The target is ribosome-binding factor A.

Target sequence: MSTRQEKVNSLIQQLISQHLVEDKPEGITGLVTVTAVDVSGDLEHAKIFFSSLGQDPQDVLEILKKNIYEIQGVLYNKLEMKKVPRIAFISDSSGEYAEYISKVLKKLHGD

Starting minibinder: SKLKILEEATDDFEKEIKEKDFSLSDKFIVVDLYLYIAKEFPENKKATKKYNKKYKSLYKKVQKEKKLQQ

Backbone model:
């Protein structure tokens, strides 16, 4: 992986994670964390791996898909690149700490 | 309270990180959890300031760790 790809991966991860916490799409009730970004060598596409905490990951994936143009717009406005990678969200496997936080967030949401 | 429950979860992480090897993914979750707390309770200026600091500090460490693994 090139240094340019590594820099783009990090910038995309930062921008998307921050957006999903600060200005989360309607319907997201838990925490959505970007765990990895894999931009293609030609920088035209990026896979965004995420964990959904306190909400069903398939439900979150559908919400992200519905809002993909808004999220893509964040990259267009914030990346200092002439060409912005097209993004696709992929649900990541959860770890032990992720499961713990999911339970905490579900309790806070009103169980 | 909602804030206290979240603070306890992050305090548990901070105690255990010295004794456990947390994955990179788990550390990014904590990064975002700190930011979540800082934004969720805007009327609590102490918590906002505290967790924004924790967010910035851990984010730098985790990004550095990620680069070393590449």
């Amino acid at each position: 992986m090139s240094t340019r790809q590594e820099k783009v991966n990090s910038l995309i991860q930062q921008l998307i994670s921050q957006h999903l916490v600060e200005d989360k799409p309607e319907g997201i009730t838990g925490l959505v964390t970007v765990t990895a970004v894999d931009v293609s060598g030609d920088l035209e596409h990026a896979k965004i791996f995420f964990s959904s905490l306190g909400q069903d990951p398939q439900d979150v994936l559908e919400i992200l898909k519905k809002n993909i143009y808004e999220i893509q717009g964040v990259l267009y406005n914030k990346l200092e690149m002439k060409k912005v990678p097209r993004i696709a969200f992929i649900s990541d496997s959860s770890g032990e700490y992720a499961e713990y936080i999911s339970k905490v967030l579900k309790k806070l949401h009103g169980d | 309270s909602k804030l206290k429950i979240l603070e306890e979860a992050t305090d548990d992480f901070e105690k255990e990180i010295k004794e456990k090897d947390f994955s990179l993914s788990d550390k990014f979750i904590v990064v975002d959890l700190y930011l979540y707390i800082a934004k969720e309770f805007p009327e609590n200026k102490k918590a906002t300031k505290k967790y924004n600091k924790k967010y910035k500090s851990l984010y730098k460490k985790v990004q550095k760790e990620k680069k070393l693994q590449q």

All structures and binding outcomes here are computed estimates that experiments would have to confirm.

## Design 1

Problem: Is this binder improved by isoleucine in place of Lys2, lysine in place of Leu35 and valine in place of Ala47?

Solution: It appears not; predicted binding worsens, so the starting binder remains the current lead. No reliable pose emerges. Leu35, on helix 2, normally rests against target Gln18 and Val21, where a charge may fit poorly. Lys2 meets target Leu108, while Ala47 has no steady partner.

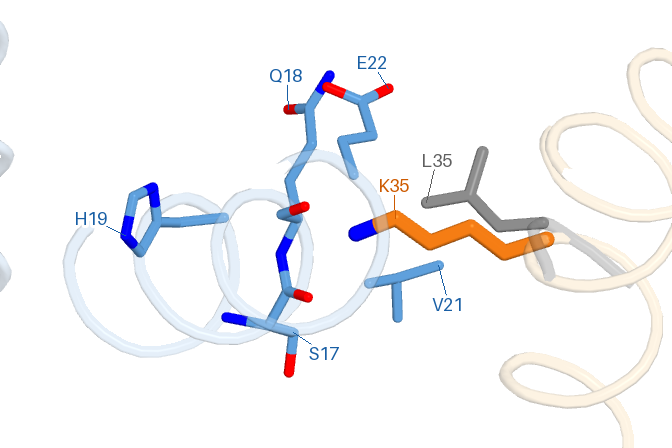
Lysine (orange) in place of Leu35 (gray), overlaid on the earlier pose beside target Gln18 and Val21 (blue). Only one of the repeated predictions is pictured each time, with dashes for its possible hydrogen bonds; only those that persist from model to model count as bonds in the text.

## Design 2

Problem: Is it bad news to put valine in place of Leu33 and glutamine in place of Leu35?

Solution: Yes, predicted binding weakens, and the pose is uncertain. The leucines cover target Leu31, Ile101, Gln18 and Val21, a largely greasy surface that shorter or more polar side chains may shield less well.

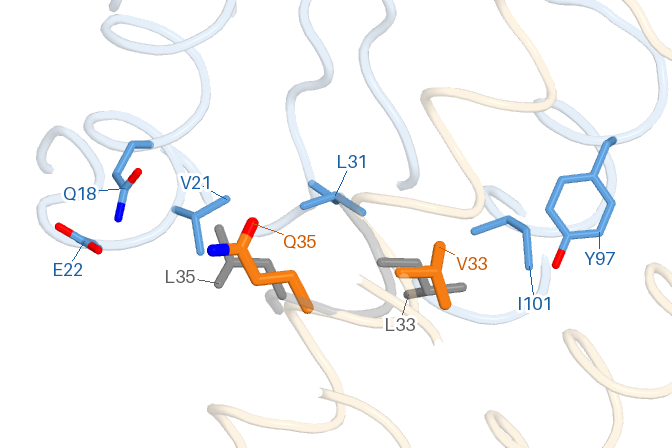
The swaps at Leu33 and Leu35, near target Val21, Leu31 and Ile101.

## Design 3

Problem: Which way does affinity move with methionine in place of Ile5, phenylalanine in place of Asp12 and glutamate in place of Asp26?

Solution: Downward, in the prediction, with no dependable structure. Phenylalanine cannot reproduce Asp12's hydrogen bond to target Tyr100, though disturbing Ile5 against target Leu108 or Asp26 against target Tyr97 could also matter.

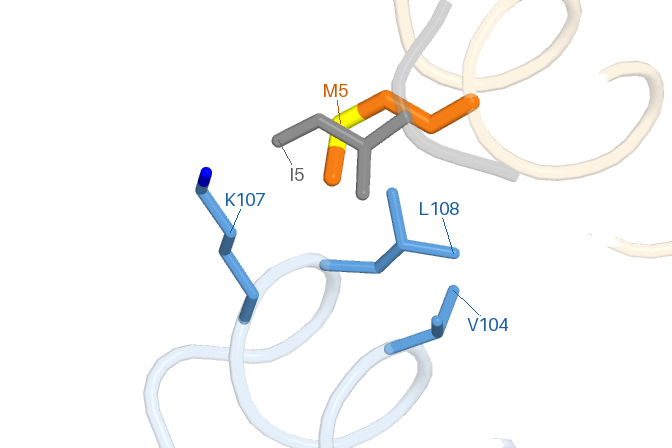
Methionine in place of Ile5, near target Val104 and Leu108.

## Design 4

Problem: Is binding better with glutamate in place of Lys2 and valine in place of Lys39, or not?

Solution: Better, as modelled, and both swaps carry forward. Position 2 still meets target Leu108. Position 39 gives up its salt bridge to target Glu22 and only grazes the surface. These contacts leave the gain unexplained.

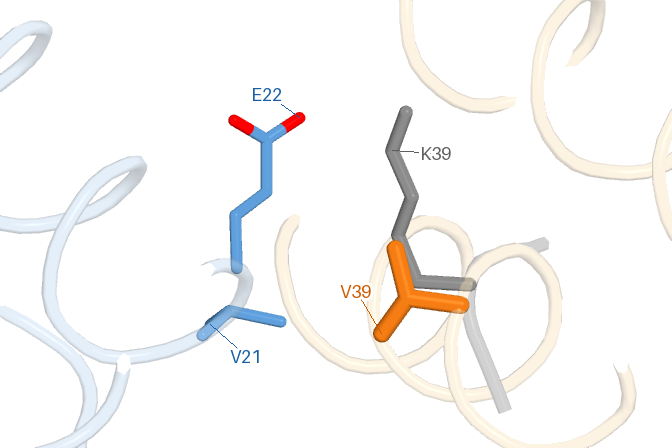
Valine in place of Lys39, near target Val21 and Glu22.

## Design 5

Problem: Is the current lead improved by tryptophan in place of Phe13 and glutamate in place of Asp32?

Solution: Apparently not; predicted binding falls sharply, and the pose is unresolved. Phe13 lies against target Tyr97, while Asp32 hydrogen-bonds to target Ser17 and Thr33. Both replacements are larger and may crowd these sites.

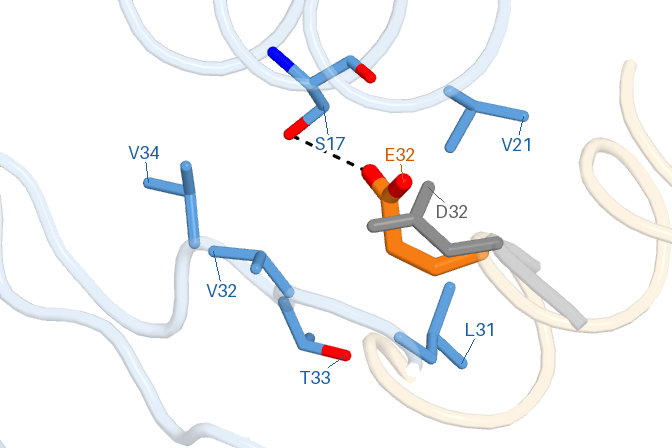
Glutamate in place of Asp32, near target Ser17 and Thr33.

## Design 6

Problem: Are phenylalanine in place of Leu6 and lysine in place of Phe28 bad news for binding?

Solution: Yes, very bad news, according to the prediction. Without a trustworthy pose, the cause is a guess: extra bulk against target Leu108, or a flexible charge replacing the ring that rests on target Gln13.

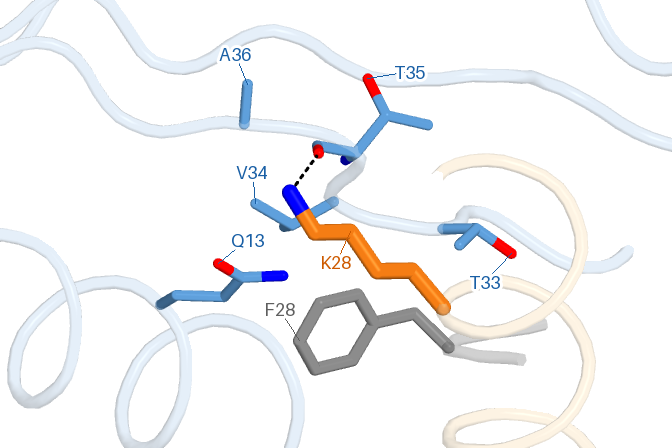
Lysine in place of Phe28, near target Gln13 and Thr35.

## Design 7

Problem: Where does affinity go with glutamine in place of Lys66 and leucine in place of Lys67?

Solution: Upward, as computed, making this the current lead. On helix 3, Gln66 preserves the hydrogen bond to target Gln13, and position 67, previously without a steady partner, brushes target Glu6. Shedding positive charge may help, but the contacts reveal little.

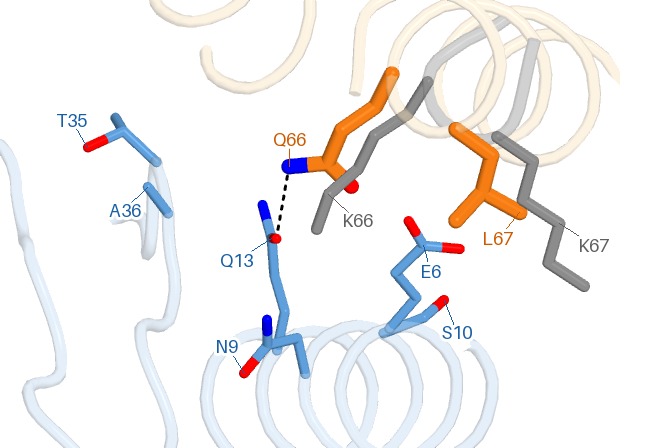
The swaps at Lys66 and Lys67, near target Glu6 and Gln13.

## Design 8

Problem: Is binding better with asparagine in place of both Phe28 and Tyr59, or not?

Solution: No, it is predicted to be worse. The rings lean on target Gln13 and Gln14 respectively, which the smaller asparagines scarcely reach. Other contacts vanish too, including Asp32's hydrogen bond to target Ser17, suggesting wider loosening.

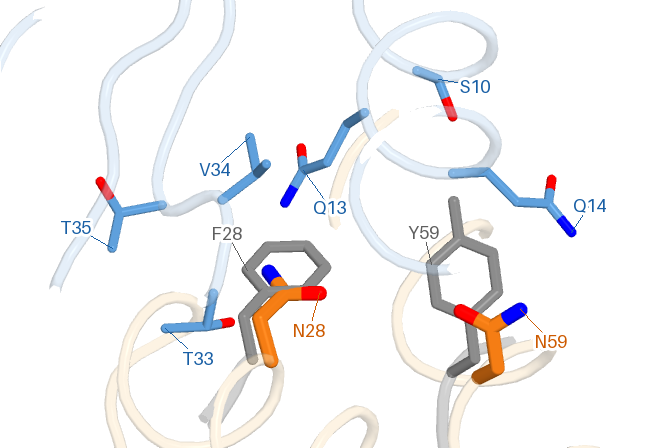
Asparagines in place of Phe28 and Tyr59, near target Gln13 and Gln14.

## Design 9

Problem: Is the binder improved by serine in place of Phe28 and histidine in place of Tyr55?

Solution: It seems not; modelled binding is far worse, with no convincing pose. Tyr55 only skims target Gln18, so losing Phe28's broad contact with target Gln13 is the likelier cause, though neither swap is tested alone.

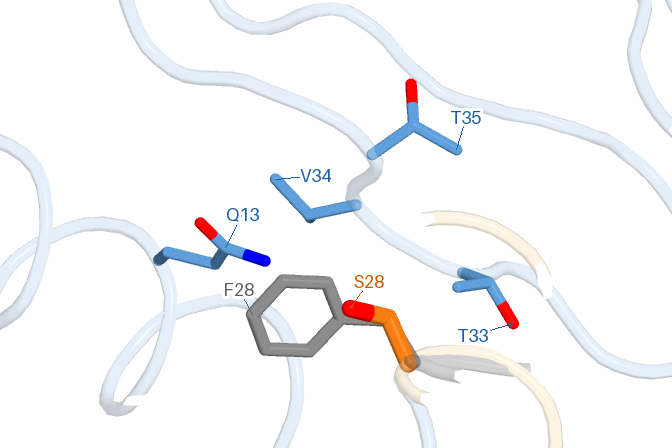
Serine in place of Phe28, near target Gln13 and Thr33.

## Design 10

Problem: Is it bad news to put aspartate in place of Gln63 and leucine in place of Gln66?

Solution: No, it's good news for predicted binding, and both swaps stay. Asp63 maintains the hydrogen bond to target Ser10, which its charge may strengthen. Position 66 trades its bond to target Gln13 for packing against that same serine.

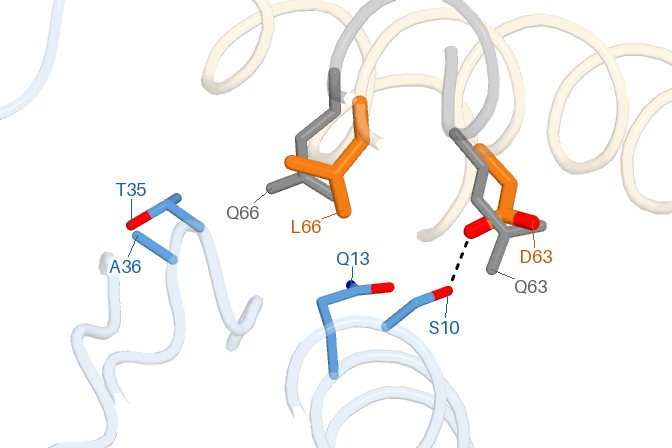
The swaps at Gln63 and Gln66, near target Ser10 and Gln13.

## Design 11

Problem: Which way does affinity move with leucine in place of Phe13, arginine in place of Lys20 and tyrosine in place of Leu66?

Solution: Upward, by prediction, and all three join the current lead. Leu13 extends its position's reach from target Tyr97 to Tyr100 and Ile101. Loop position 20 exchanges a salt bridge with target Glu96 for a hydrogen bond to target Tyr97, which binder Glu16 now also engages as Ala9 and Ile29 let go. Tyr66 stays against target Ser10, adds target Asn9 and hydrogen-bonds to the backbone of target Val37. Any of these could contribute.

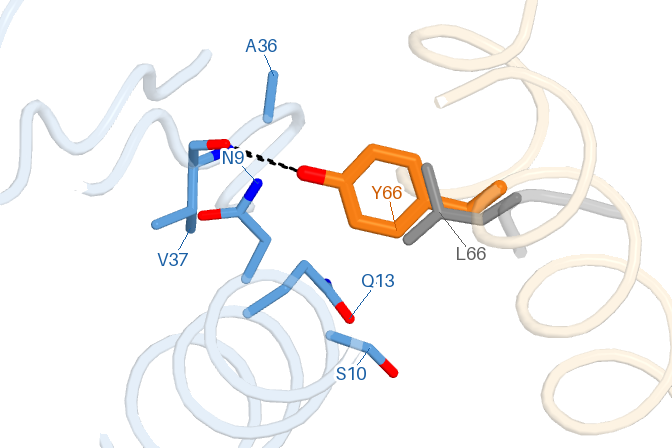
Tyrosine in place of Leu66, near target Asn9, Ser10 and Val37.

## Design 12

Problem: Is binding better with serine in place of Asp63 and phenylalanine in place of Gln70, or not?

Solution: No, it is computed to be much worse. Ser63 loses the hydrogen bond to target Ser10. Phe70 still packs, but cannot form glutamine's bonds to target Asn9 and the target Glu6 backbone. This end seems to need polar partners.

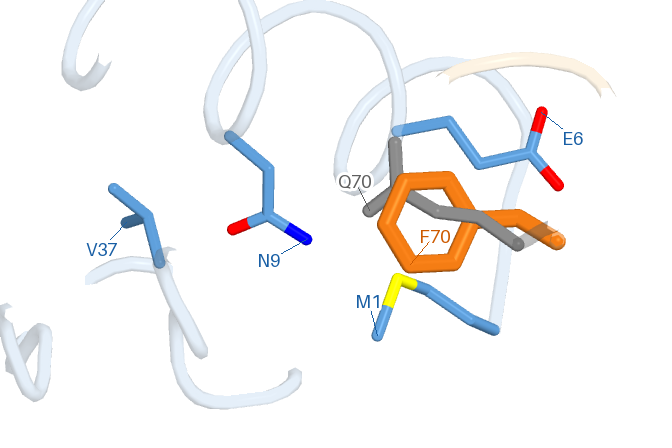
Phenylalanine in place of Gln70, near target Met1, Glu6 and Asn9.

## Design 13

Problem: Is the current lead improved by aspartate in place of Ala9 and phenylalanine in place of Leu33?

Solution: It appears not; predicted binding drops steeply, leaving no credible pose. Ala9 nestles against target Tyr100 and Val104, where burying a charge is probably costly. A ring may also overfill Leu33's spot beside target Leu31.

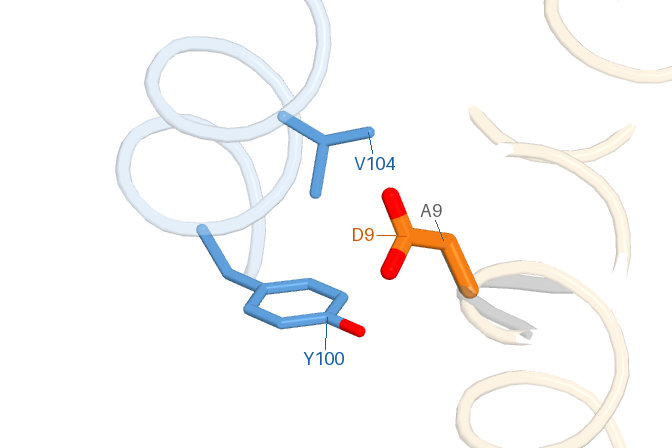
Aspartate in place of Ala9, overlaid on the earlier pose beside target Tyr100 and Val104.

## Design 14

Problem: Are tyrosine in place of Glu2 and histidine in place of Phe28 bad news?

Solution: Yes, predicted binding suffers greatly. Yet Tyr2 still meets target Leu108, and His28 keeps target Gln13 and Thr35, even bonding to the latter's backbone. Binder Asp32 loses touch with target Leu31, but that hardly explains so large a drop.

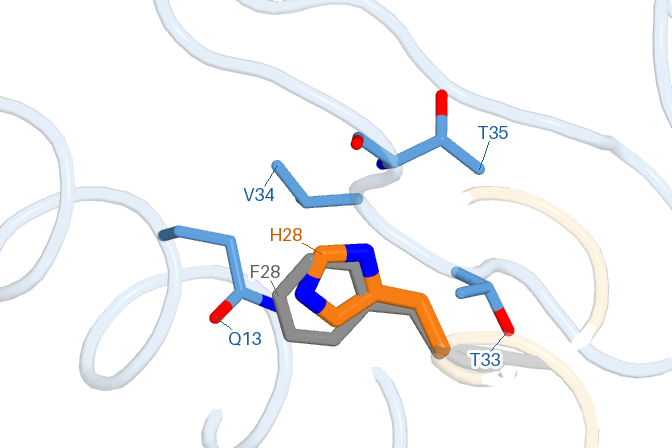
Histidine in place of Phe28, near target Gln13 and Thr35.

## Design 15

Problem: Where does affinity go with lysine in place of Ala9 and phenylalanine in place of Tyr36?

Solution: Steeply downward, as modelled, and the pose is unclear. Lysine may be too long and charged for alanine's niche by target Tyr100 and Val104. Tyr36, against target Leu31 and Leu105, may also need its hydroxyl.

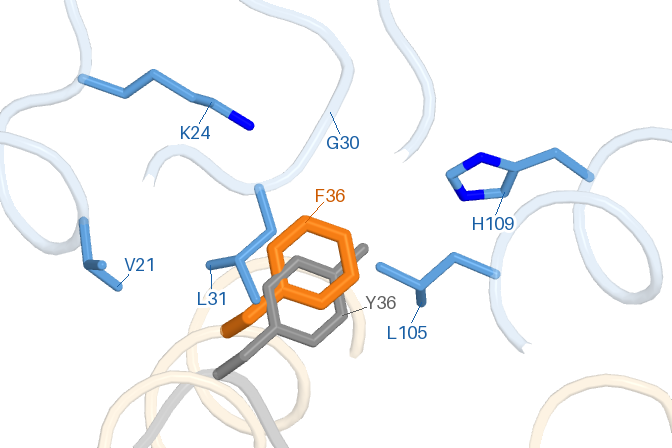
Phenylalanine in place of Tyr36, near target Leu31 and Leu105.

## Design 16

Problem: Is binding better with threonine in place of Asp26 and phenylalanine in place of Leu67, or not?

Solution: No, the prediction is worse. Thr26 removes a like-charge pairing with target Glu96 and bonds to it, but loses packing along target Gly95 to Tyr97 and a backbone bond to the latter. Phe67 keeps target Glu6 but loses target Ser10. The losses may outweigh the relief.

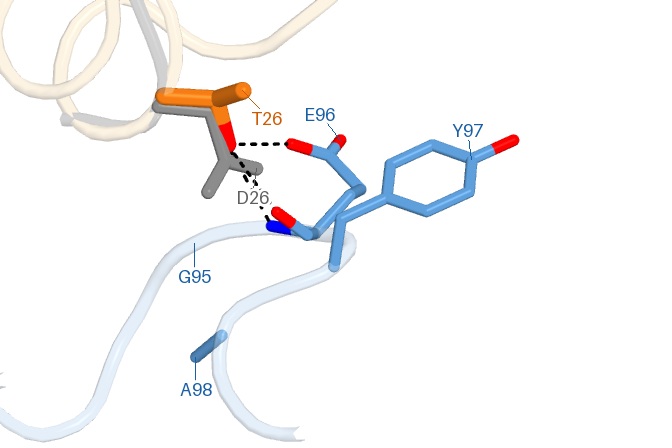
Threonine in place of Asp26, near target Glu96 and Tyr97.

## Design 17

Problem: Is the binder improved by alanine in place of Glu16 and threonine in place of Asp32?

Solution: Apparently not; predicted binding weakens. Ala16 touches target Tyr97 without glutamate's hydrogen bond. Thr32 keeps the bond to target Thr33 but loses target Ser17 and Val21. New contacts elsewhere seemingly fail to compensate.

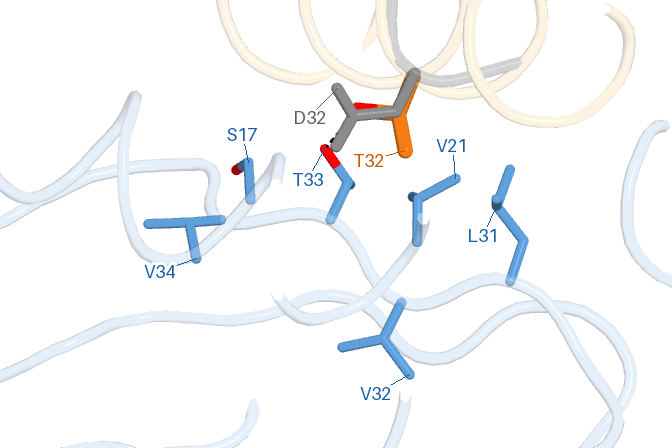
Threonine in place of Asp32, near target Ser17, Val21 and Thr33.

## What this target wants

Design 11 is the best overall, with far better predicted binding than the start. It carries Glu2, Leu13, Arg20, Val39, Asp63, Tyr66 and Leu67.

Final sequence: SELKILEEATDDLEKEIKERDFSLSDKFIVVDLYLYIAVEFPENKKATKKYNKKYKSLYKKVDKEYLLQQ

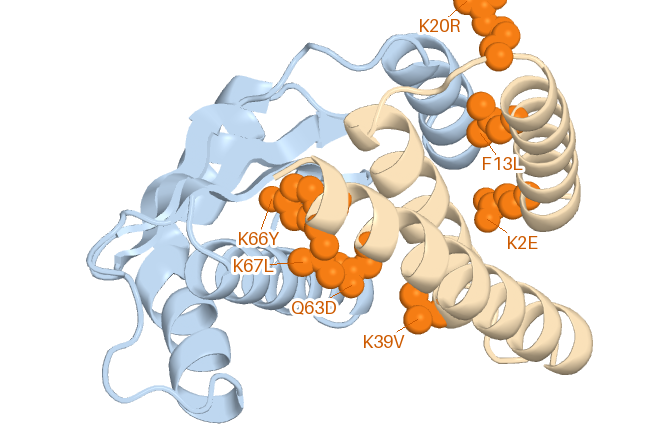
The final complex, with the target pale blue, the binder pale orange and changed side chains as orange spheres.

The predictions favor a nonpolar face on the binder's first two helices: small Ala9 and aliphatic Leu13 by target Tyr100, Ile5 and Leu6 on target Leu108, and Ile29, Leu33, Leu35 and Tyr36 across the patch around target Val21, Leu31 and Ile101. Phe28 belongs against target Gln13 and Thr35, as every design replacing it fares worse.

They also favor well-placed hydrogen bonds: Glu16, Arg20 and Asp26 to target Tyr97, Asp32 to target Ser17 and Thr33, Asp63 to target Ser10, Tyr66 to target Val37, and Gln70 to target Glu6 and Asn9.

They argue against charge at binder position 9, polar replacements for Leu35, and changes to Asp26, Asp32 or Leu33. Because the swaps come in groups, each preference remains an inference.